# Fitting a minibinder to a DUF6883 domain

This site on a bacterial DUF6883 domain-containing protein poses a mixed chemical problem: aromatic rings lie among basic and acidic side chains, so a binder must cover nonpolar surface while finding partners for nearby charges. All structures and binding effects here are computed predictions, not measurements.

Target: MKLPHADRLEIPKAKVVEYLLSSTHRAGRGKAGFFSAFGFQVSSWEALADALRQQARDNAVTLSEDTPFGTRYVIEGPLAASNGRQLQVRTVWFIDEGGQVPRFVTAYPLKRRMP

Starting minibinder, 94 residues: MDYEKVIRKIKNLEELKRKIRKKLKEYGYNGLSDKDLQVKIKKTSLGLALNVLINGNFLEFVPKKSIAYGDEEEEDFKEIVEEVLKEIEKELSQ

Co-folded model of the target and the binder:
């Protein structure tokens, strides 16, 4: 299945600039290095946000989990870098209880090698 | 720790959230939205439980144990909530 309401994905600037591309916390150092190695920079954060939205639209939901606060959605699949390369990533989105718009939570590189 | 004893003494969920946000910053977590931190207290058959959502990671603190449901950041968030609960417990013993 596909992520519900994938035409209206919320990705706050702070989530990309201050969280995803940040190396200030233990879990974030590998992520920031991964995305920057493929040309994603803070100064052009919109490119990463657009790539995240496209990845979520183009790929099926791998896992959904209900919580008392809403539903967590995991999507695994390729994300297009500006140089035409495809990165295998996992993105996480959340639809809050009583809401409709998926909000971006986080993204990870997938460790799986490309043949 | 006896989470239920501490949970019963939590009078203000906004104050709890403020303490958790302070710890998140100390751990280096920035750029999270208000919706990335949600808390509620639930009655269960075993007593009161504290439910916490931090950056898509669900945590539940029940009598005798905690349960987490998330990703690689879940252990940081579990530690953060436990530290806040210990601080509250310490304040109550004053």
């Amino acid at each position: 299945m596909k992520l519900p309401h994938a035409d209206r994905l919320e990705i706050p600037k702070a989530k990309v600039v201050e969280y995803l591309l940040s190396s200030t916390h233990r879990a974030g150092r590998g992520k920031a290095g991964f995305f920057s190695a493929f040309g994603f920079q803070v100064s052009s954060w919109e490119a990463l946000a657009d790539a995240l939205r496209q990845q979520a639209r183009d790929n099926a939901v791998t896992l959904s989990e209900d919580t008392p606060f809403g539903t967590r959605y995991v999507i695994e699949g390729p994300l297009a870098a500006s140089n035409g390369r495809q990165l295998q990533v996992r993105t996480v989105w959340f639809i809050d209880e009583g809401g409709q718009v998926p909000r971006f939570v986080t993204a990870y590189p997938l460790k799986r090698r490309m043949p | 720790m006896d989470y239920e004893k501490v949970i019963r003494k939590i009078k203000n969920l906004e104050e709890l959230k403020r303490k958790i946000r302070k710890k998140l910053k100390e751990y280096g977590y920035n750029g999270l939205s208000d919706k990335d931190l949600q808390v509620k207290i639930k009655k269960t058959s075993l007593g009161l439980a504290l439910n916490v959502l931090i950056n898509g990671n669900f945590l539940e603190f029940v009598p005798k144990k905690s349960i987490a449901y998330g990703d690689e950041e879940e252990e940081d968030f579990k530690e953060i909530v436990e530290e806040v609960l210990k601080e509250i417990e310490k304040e109550l013993s004053q």

Initially, the binder's strands lie against the target's Phe69, one of its loops meets target Lys15, Tyr19 and Arg103, and its third helix reaches target Arg26 and Lys31. Each variant edits the best binder so far, called the template.

## The strands and their flanking contacts

Computationally, the binder carrying G28K, K40M and G70E binds less well than the template. Met40 still packs against target Pro68 and Phe69, but cannot make lysine's hydrogen bond to the Pro68 backbone. Binder loop position 28 loses its backbone bond to target Thr24, and Glu70 finds no steady partner. The lost polar contacts may explain the decline.

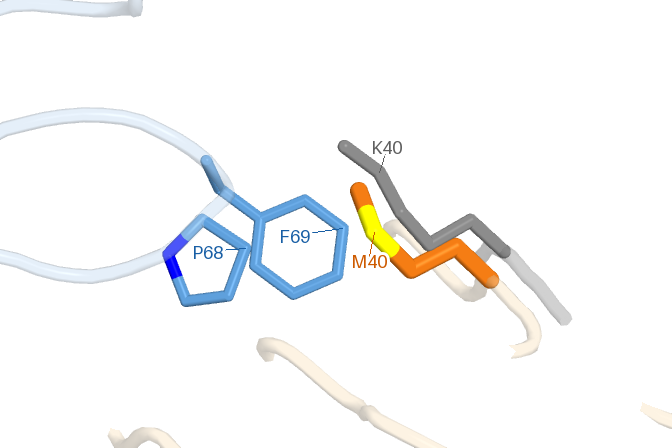
K40M beside target Pro68 and Phe69, with the old side chain gray, the new one orange and target residues blue. Each close-up shows one of several predicted models, with close polar atoms joined by dashes; the discussion ignores those that don't recur across predictions.

The variant with Q38P, V39I, N51L and G70S is predicted to bind much less tightly. Leu51 extends its packing to target Pro68, while Ile39 and Ser70 offer little contact. Pro38 drops glutamine's hydrogen bond to target Asp96 and, lacking a backbone NH, may also disturb the first strand.

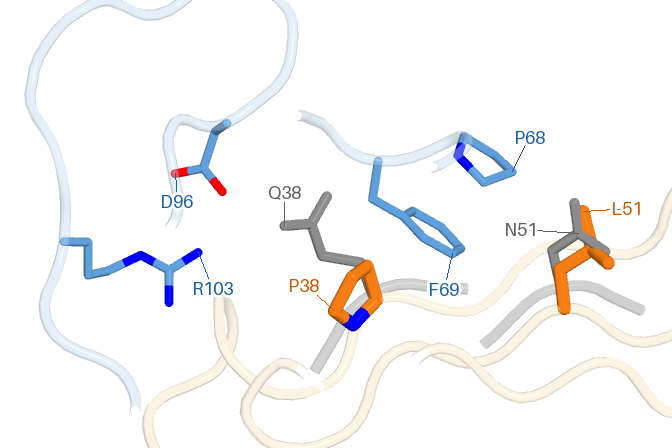
Q38P and N51L with target Pro68, Phe69, Asp96 and Arg103.

Under Q38R, V62Q, Y69S and E72F, predicted binding is better, and this variant becomes the template. Arg38 turns the hydrogen bond with target Asp96 into a salt bridge while staying against Phe69. Binder Ser69 hydrogen-bonds to target Glu65, where tyrosine only packed, and binder Phe72 trades target Ala27 for the Tyr108 ring. Gln62 has no steady contact. Better chemical matching is plausible, though no single edit can be credited.

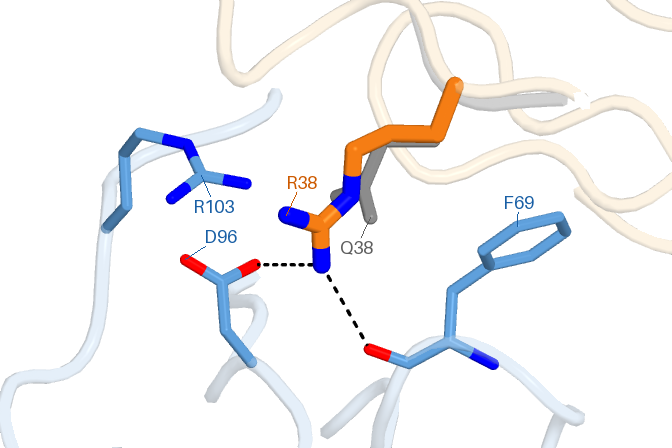
Q38R with target Phe69, Asp96 and Arg103.

The modelled grip of the G28Q, V52I, L53Y and S69R variant loosens sharply. Tyr53 keeps leucine's partners, target Phe69 and Phe94, Ile52 stays peripheral, and Arg69 forms a salt bridge with target Glu65. However, Gln28 bonds to target Arg26 instead of Thr24, and binder Leu32 leaves target Lys15 and Tyr19. This loop rearrangement may outweigh the new charge pair.

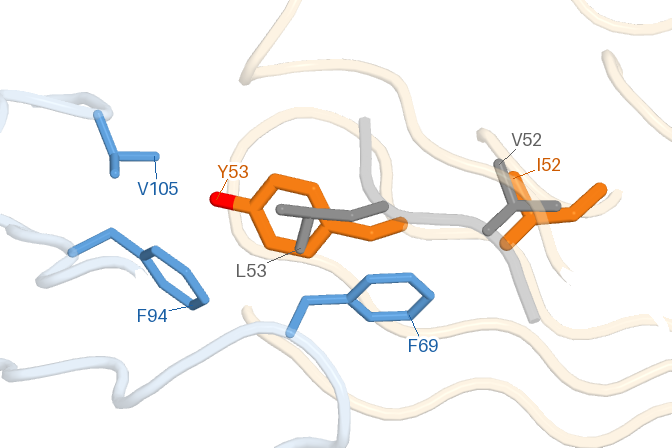
L53Y and V52I with target Phe69, Phe94 and Val105.

## The loops and the third helix

Next come Y27G, G56W, E73M and E75D, and the result is a far looser predicted binder. No reliable pose emerges, so explanations rest on the template. There, binder Glu73 hydrogen-bonds to target Tyr19 and pairs with Lys31, which methionine cannot do. Tryptophan may crowd the turn at 56, while positions 27 and 75 only graze the target.

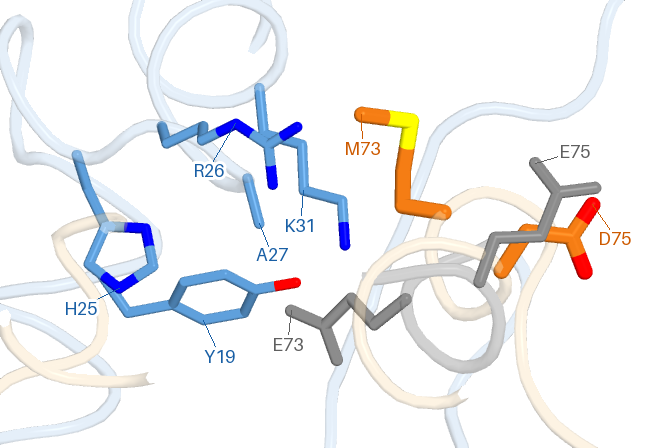
E73M and E75D with target Tyr19, His25, Arg26, Ala27 and Lys31.

Together, L32Y, D36Y and G70S greatly hurt predicted binding. Tyr36 packs on target Arg103 but forfeits aspartate's salt bridges to it and Lys15. Tyr32 merely brushes target Lys15, where leucine packed on both Lys15 and Tyr19, and Ser70 remains marginal. The pose shifts, perhaps because two neighboring anchors weaken at once.

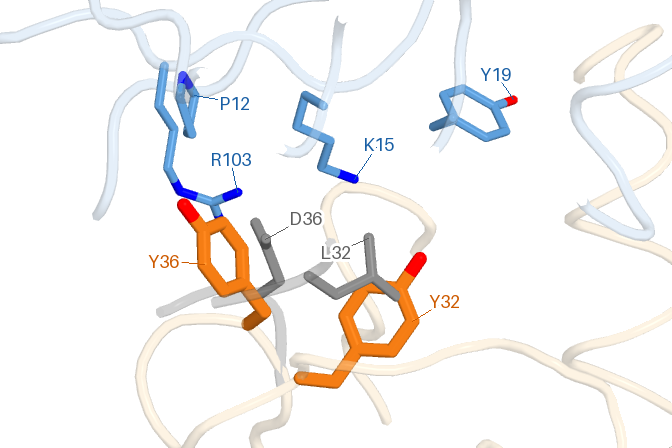
D36Y and L32Y with target Pro12, Lys15, Tyr19 and Arg103.

In the calculations, the binder carrying V39T, K40A, N55V and E73R compares very unfavorably with the template, and its placement is uncertain. Position 39 hardly touched the target, but Ala40 shortens a side chain resting on target Phe69. Val55 cannot make asparagine's hydrogen bonds to target Lys15 and Tyr19, and Arg73 would probably repel target Lys31.

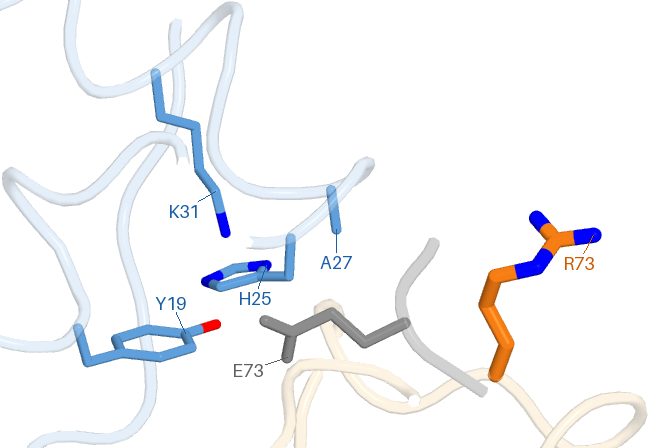
E73R, laid onto the earlier design's pose, with target Tyr19, His25, Ala27 and Lys31.

The complex with L32Y, L53I and G56A is expected to be much weaker. Ile53 retains target Phe69 and Phe94, and Ala56 adds packing against target Arg72, Phe94 and Val105. Yet target Tyr19 loses its packing with position 32 and its hydrogen bonds to binder Asn55 and Glu73. Even a methyl at 56 might wedge the surfaces apart, although Tyr32 is equally suspect.

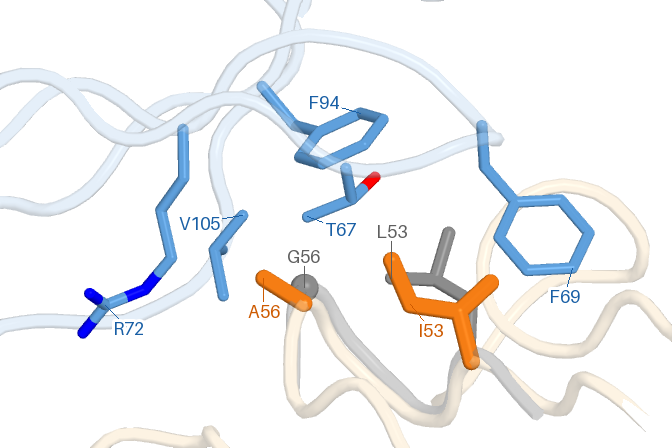
L53I and G56A with target Thr67, Phe69, Arg72, Phe94 and Val105.

With Y27F, K35R, V52L and G56D, computed binding is far worse, and no dependable pose is found. Positions 27 and 52 were peripheral. Arg35 keeps the charge of a lysine paired with target Glu10 but changes its shape, and Asp56 would bring a carboxylate near target Phe94 and Val105, where burying it could be costly.

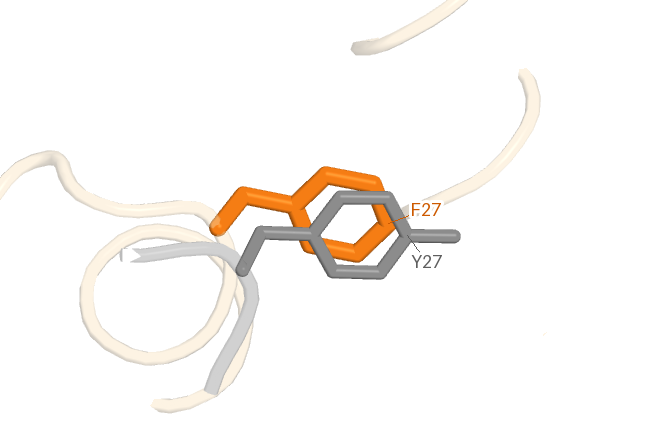
Y27F, laid onto the earlier design's pose, with no target residue close enough to draw.

The predicted grip of the Y29T, G31Y, E73L and D76V variant loosens. Tyr31 gains packing on target Ala14, Lys15, Tyr19 and His25, but Thr29 gives up the old ring's packing on the latter two. In the binder's helix, Leu73 and Val76 lose the salt bridges to target Lys31 and Arg26. The added aromatic surface apparently fails to compensate.

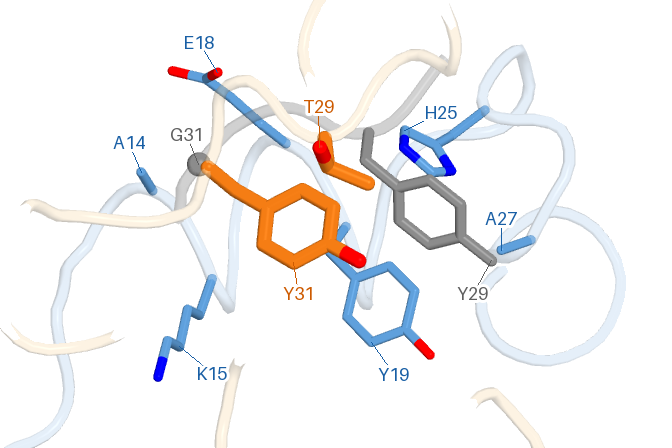
G31Y and Y29T with target Ala14, Lys15, Glu18, Tyr19, His25 and Ala27.

Combining K40M, G56L and D76V gives a much looser binder in the model, without a trustworthy pose. Val76 removes the charge facing target Arg26, Met40 alters a contact with target Phe69, and Leu56 adds bulk to the turn. The first two also appeared in milder declines, which casts suspicion on Leu56 without isolating it.

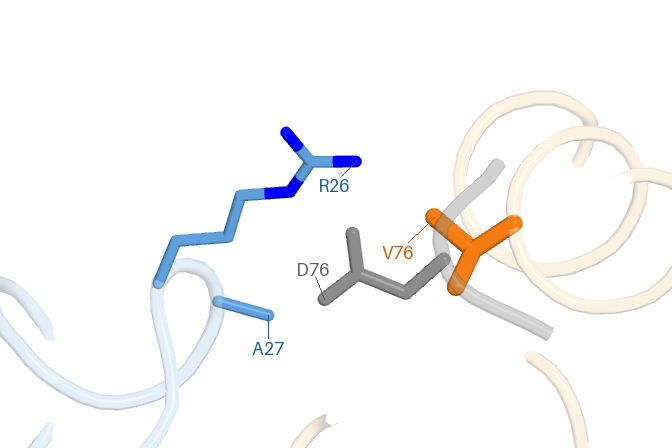
D76V, laid onto the earlier design's pose, with target Arg26 and Ala27.

## Aromatic packing and the periphery

The L32F, N51L and E79K edits help predicted binding, and all are carried forward. Phe32 keeps both of leucine's partners, target Lys15 and Tyr19, and Leu51 covers target Pro68 as well as Phe69. Lys79 gives up a salt bridge to target Arg26, and the binder's Gly28 loses its bond to target Thr24. Better nonpolar packing may outweigh these losses. N51L also appeared alongside Q38P, so it does not guarantee a gain.

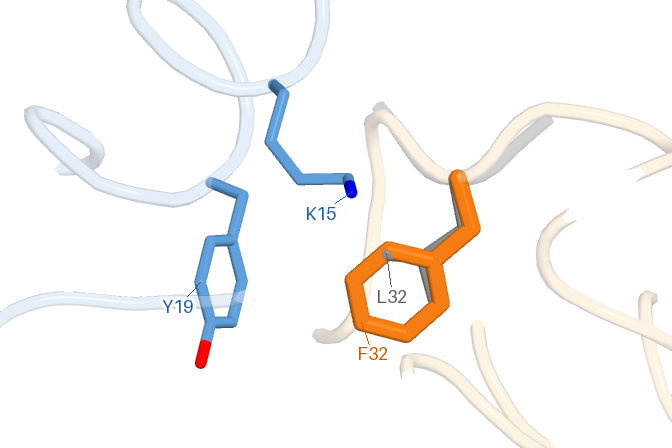
L32F with target Lys15 and Tyr19.

Computationally, the binder carrying P63Y, K64N, E75K and E89K compares favorably with the template and replaces it. None of these loop and helix positions touches the target steadily, before or after, so direct contacts do not explain the gain. Elsewhere, binder Gly28 and Lys40 regain hydrogen bonds to target Thr24 and the Pro68 backbone, suggesting an indirect effect.

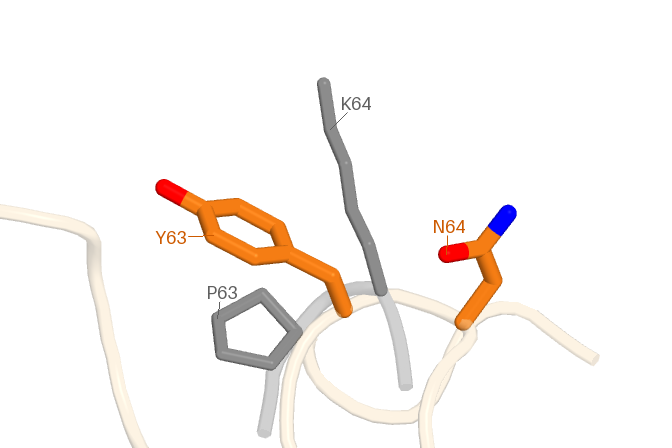
P63Y and K64N, with no target residue close enough to draw.

## The loop facing the target's Lys15 and Arg103

The G31I, D36E, V52L and D71F variant is predicted to bind far less tightly. Glu36 preserves both salt bridges, Ile31 finds no steady partner, and Leu52 stays marginal. Phe71 loses aspartate's salt bridge to target Arg72. The pose shifts and binder Tyr29 leaves target Tyr19 and His25, so keeping the charge at 36 seems insufficient by itself.

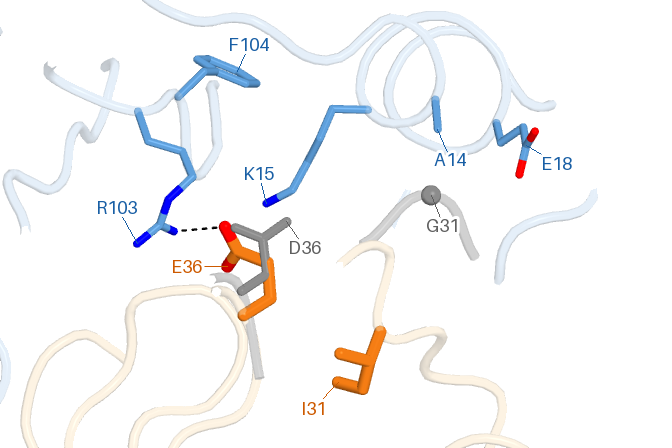
D36E and G31I with target Ala14, Lys15, Glu18, Arg103 and Phe104.

Under G28H, D36Y, V39M and L51K, modelled binding is much worse. Tyr36 exchanges its salt bridges for packing and a hydrogen bond to the backbone of target Phe104. Met39 stays peripheral, and Lys51 still lies against target Pro68 and Phe69. His28 moves from target Thr24 to Arg26, and binder Phe32 loses both partners, suggesting another unfavorable loop rearrangement.

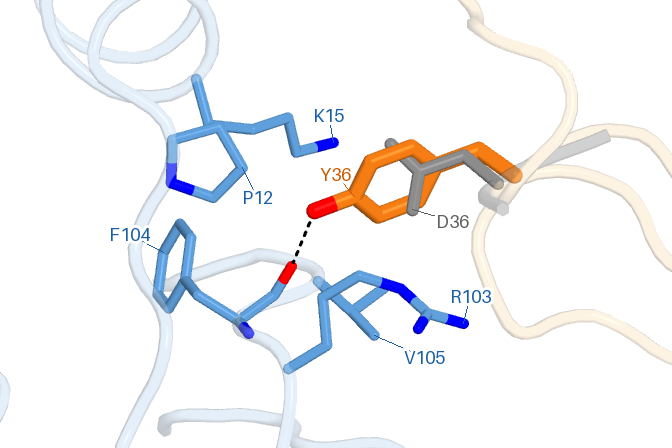
D36Y with target Pro12, Lys15, Arg103, Phe104 and Val105.

The computed grip of the Y27L, N30S, D36R and D71S variant loosens greatly, leaving no credible pose. Positions 27 and 30 made only glancing contacts. Arg36 would set a positive charge against target Lys15 and Arg103, and Ser71 cannot form a salt bridge with target Arg72, so charge mismatch is a likely cause.

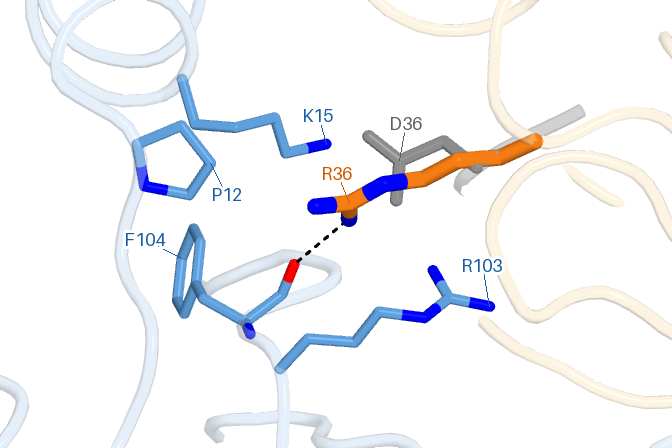
D36R with target Pro12, Lys15, Arg103 and Phe104.

With G28L, N30R, R38Y and F58K, the resulting binder is predicted to be far looser, and its pose is unresolved. Leu28 and Arg30 enlarge the loop beside target Thr24, and Tyr38 replaces an arginine resting on target Phe69. Lys58 puts a charge where a ring covered target Thr67, Pro68 and Phe69, plausibly spoiling that patch.

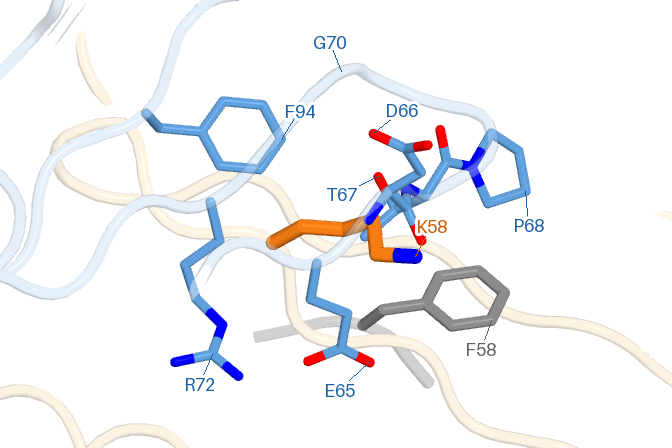
F58K, laid onto the earlier design's pose, with target residues including Thr67, Pro68 and Phe94.

## What the target wants

The best design carries Q38R, V62Q, Y69S and E72F, then L32F, N51L and E79K, then P63Y, K64N, E75K and E89K. Its interface is confidently modelled, and its predicted binding is far better than the starting binder's.

Final sequence: MDYEKVIRKIKNLEELKRKIRKKLKEYGYNGFSDKDLRVKIKKTSLGLALLVLINGNFLEFQYNKSIASGDFEEKDFKKIVEEVLKEIKKELSQ

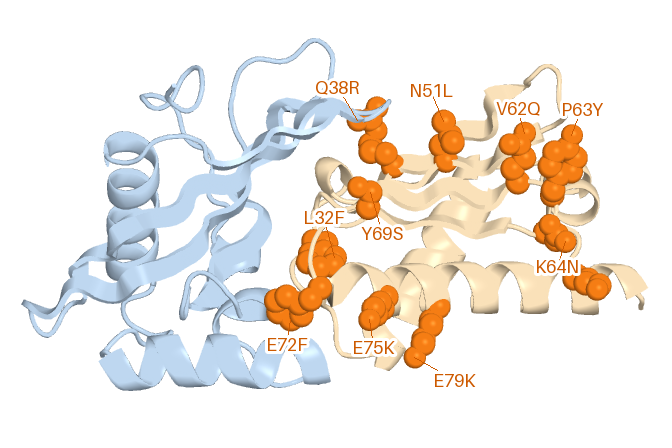
The final complex, with the target pale blue, the binder pale orange and side chains that differ from the start as orange spheres.

Because edits came in groups, individual preferences are inferences. The predictions favor nonpolar cover for the target's Phe69, supplied by binder Leu51, Leu53 and Phe58 and the long side chains of Arg38 and Lys40. They also favor binder rings at Tyr29 and Phe32 against target Tyr19, and at Phe72 against target Tyr108.

Around this packing, they favor complementary polar groups: binder Asp36 for target Lys15 and Arg103, Asp71 for Arg72, Glu73 for Lys31 and Tyr19, Lys35 for Glu10, Asn55 for Lys15, and Ser69 for Glu65.

Glycine looks preferable at binder positions 28 and 56, since every variant replacing either one fares worse. The predictions also argue against removing or reversing the negative charges at 36, 71 and 73, and against tyrosine at 32, proline at 38 and lysine at 58.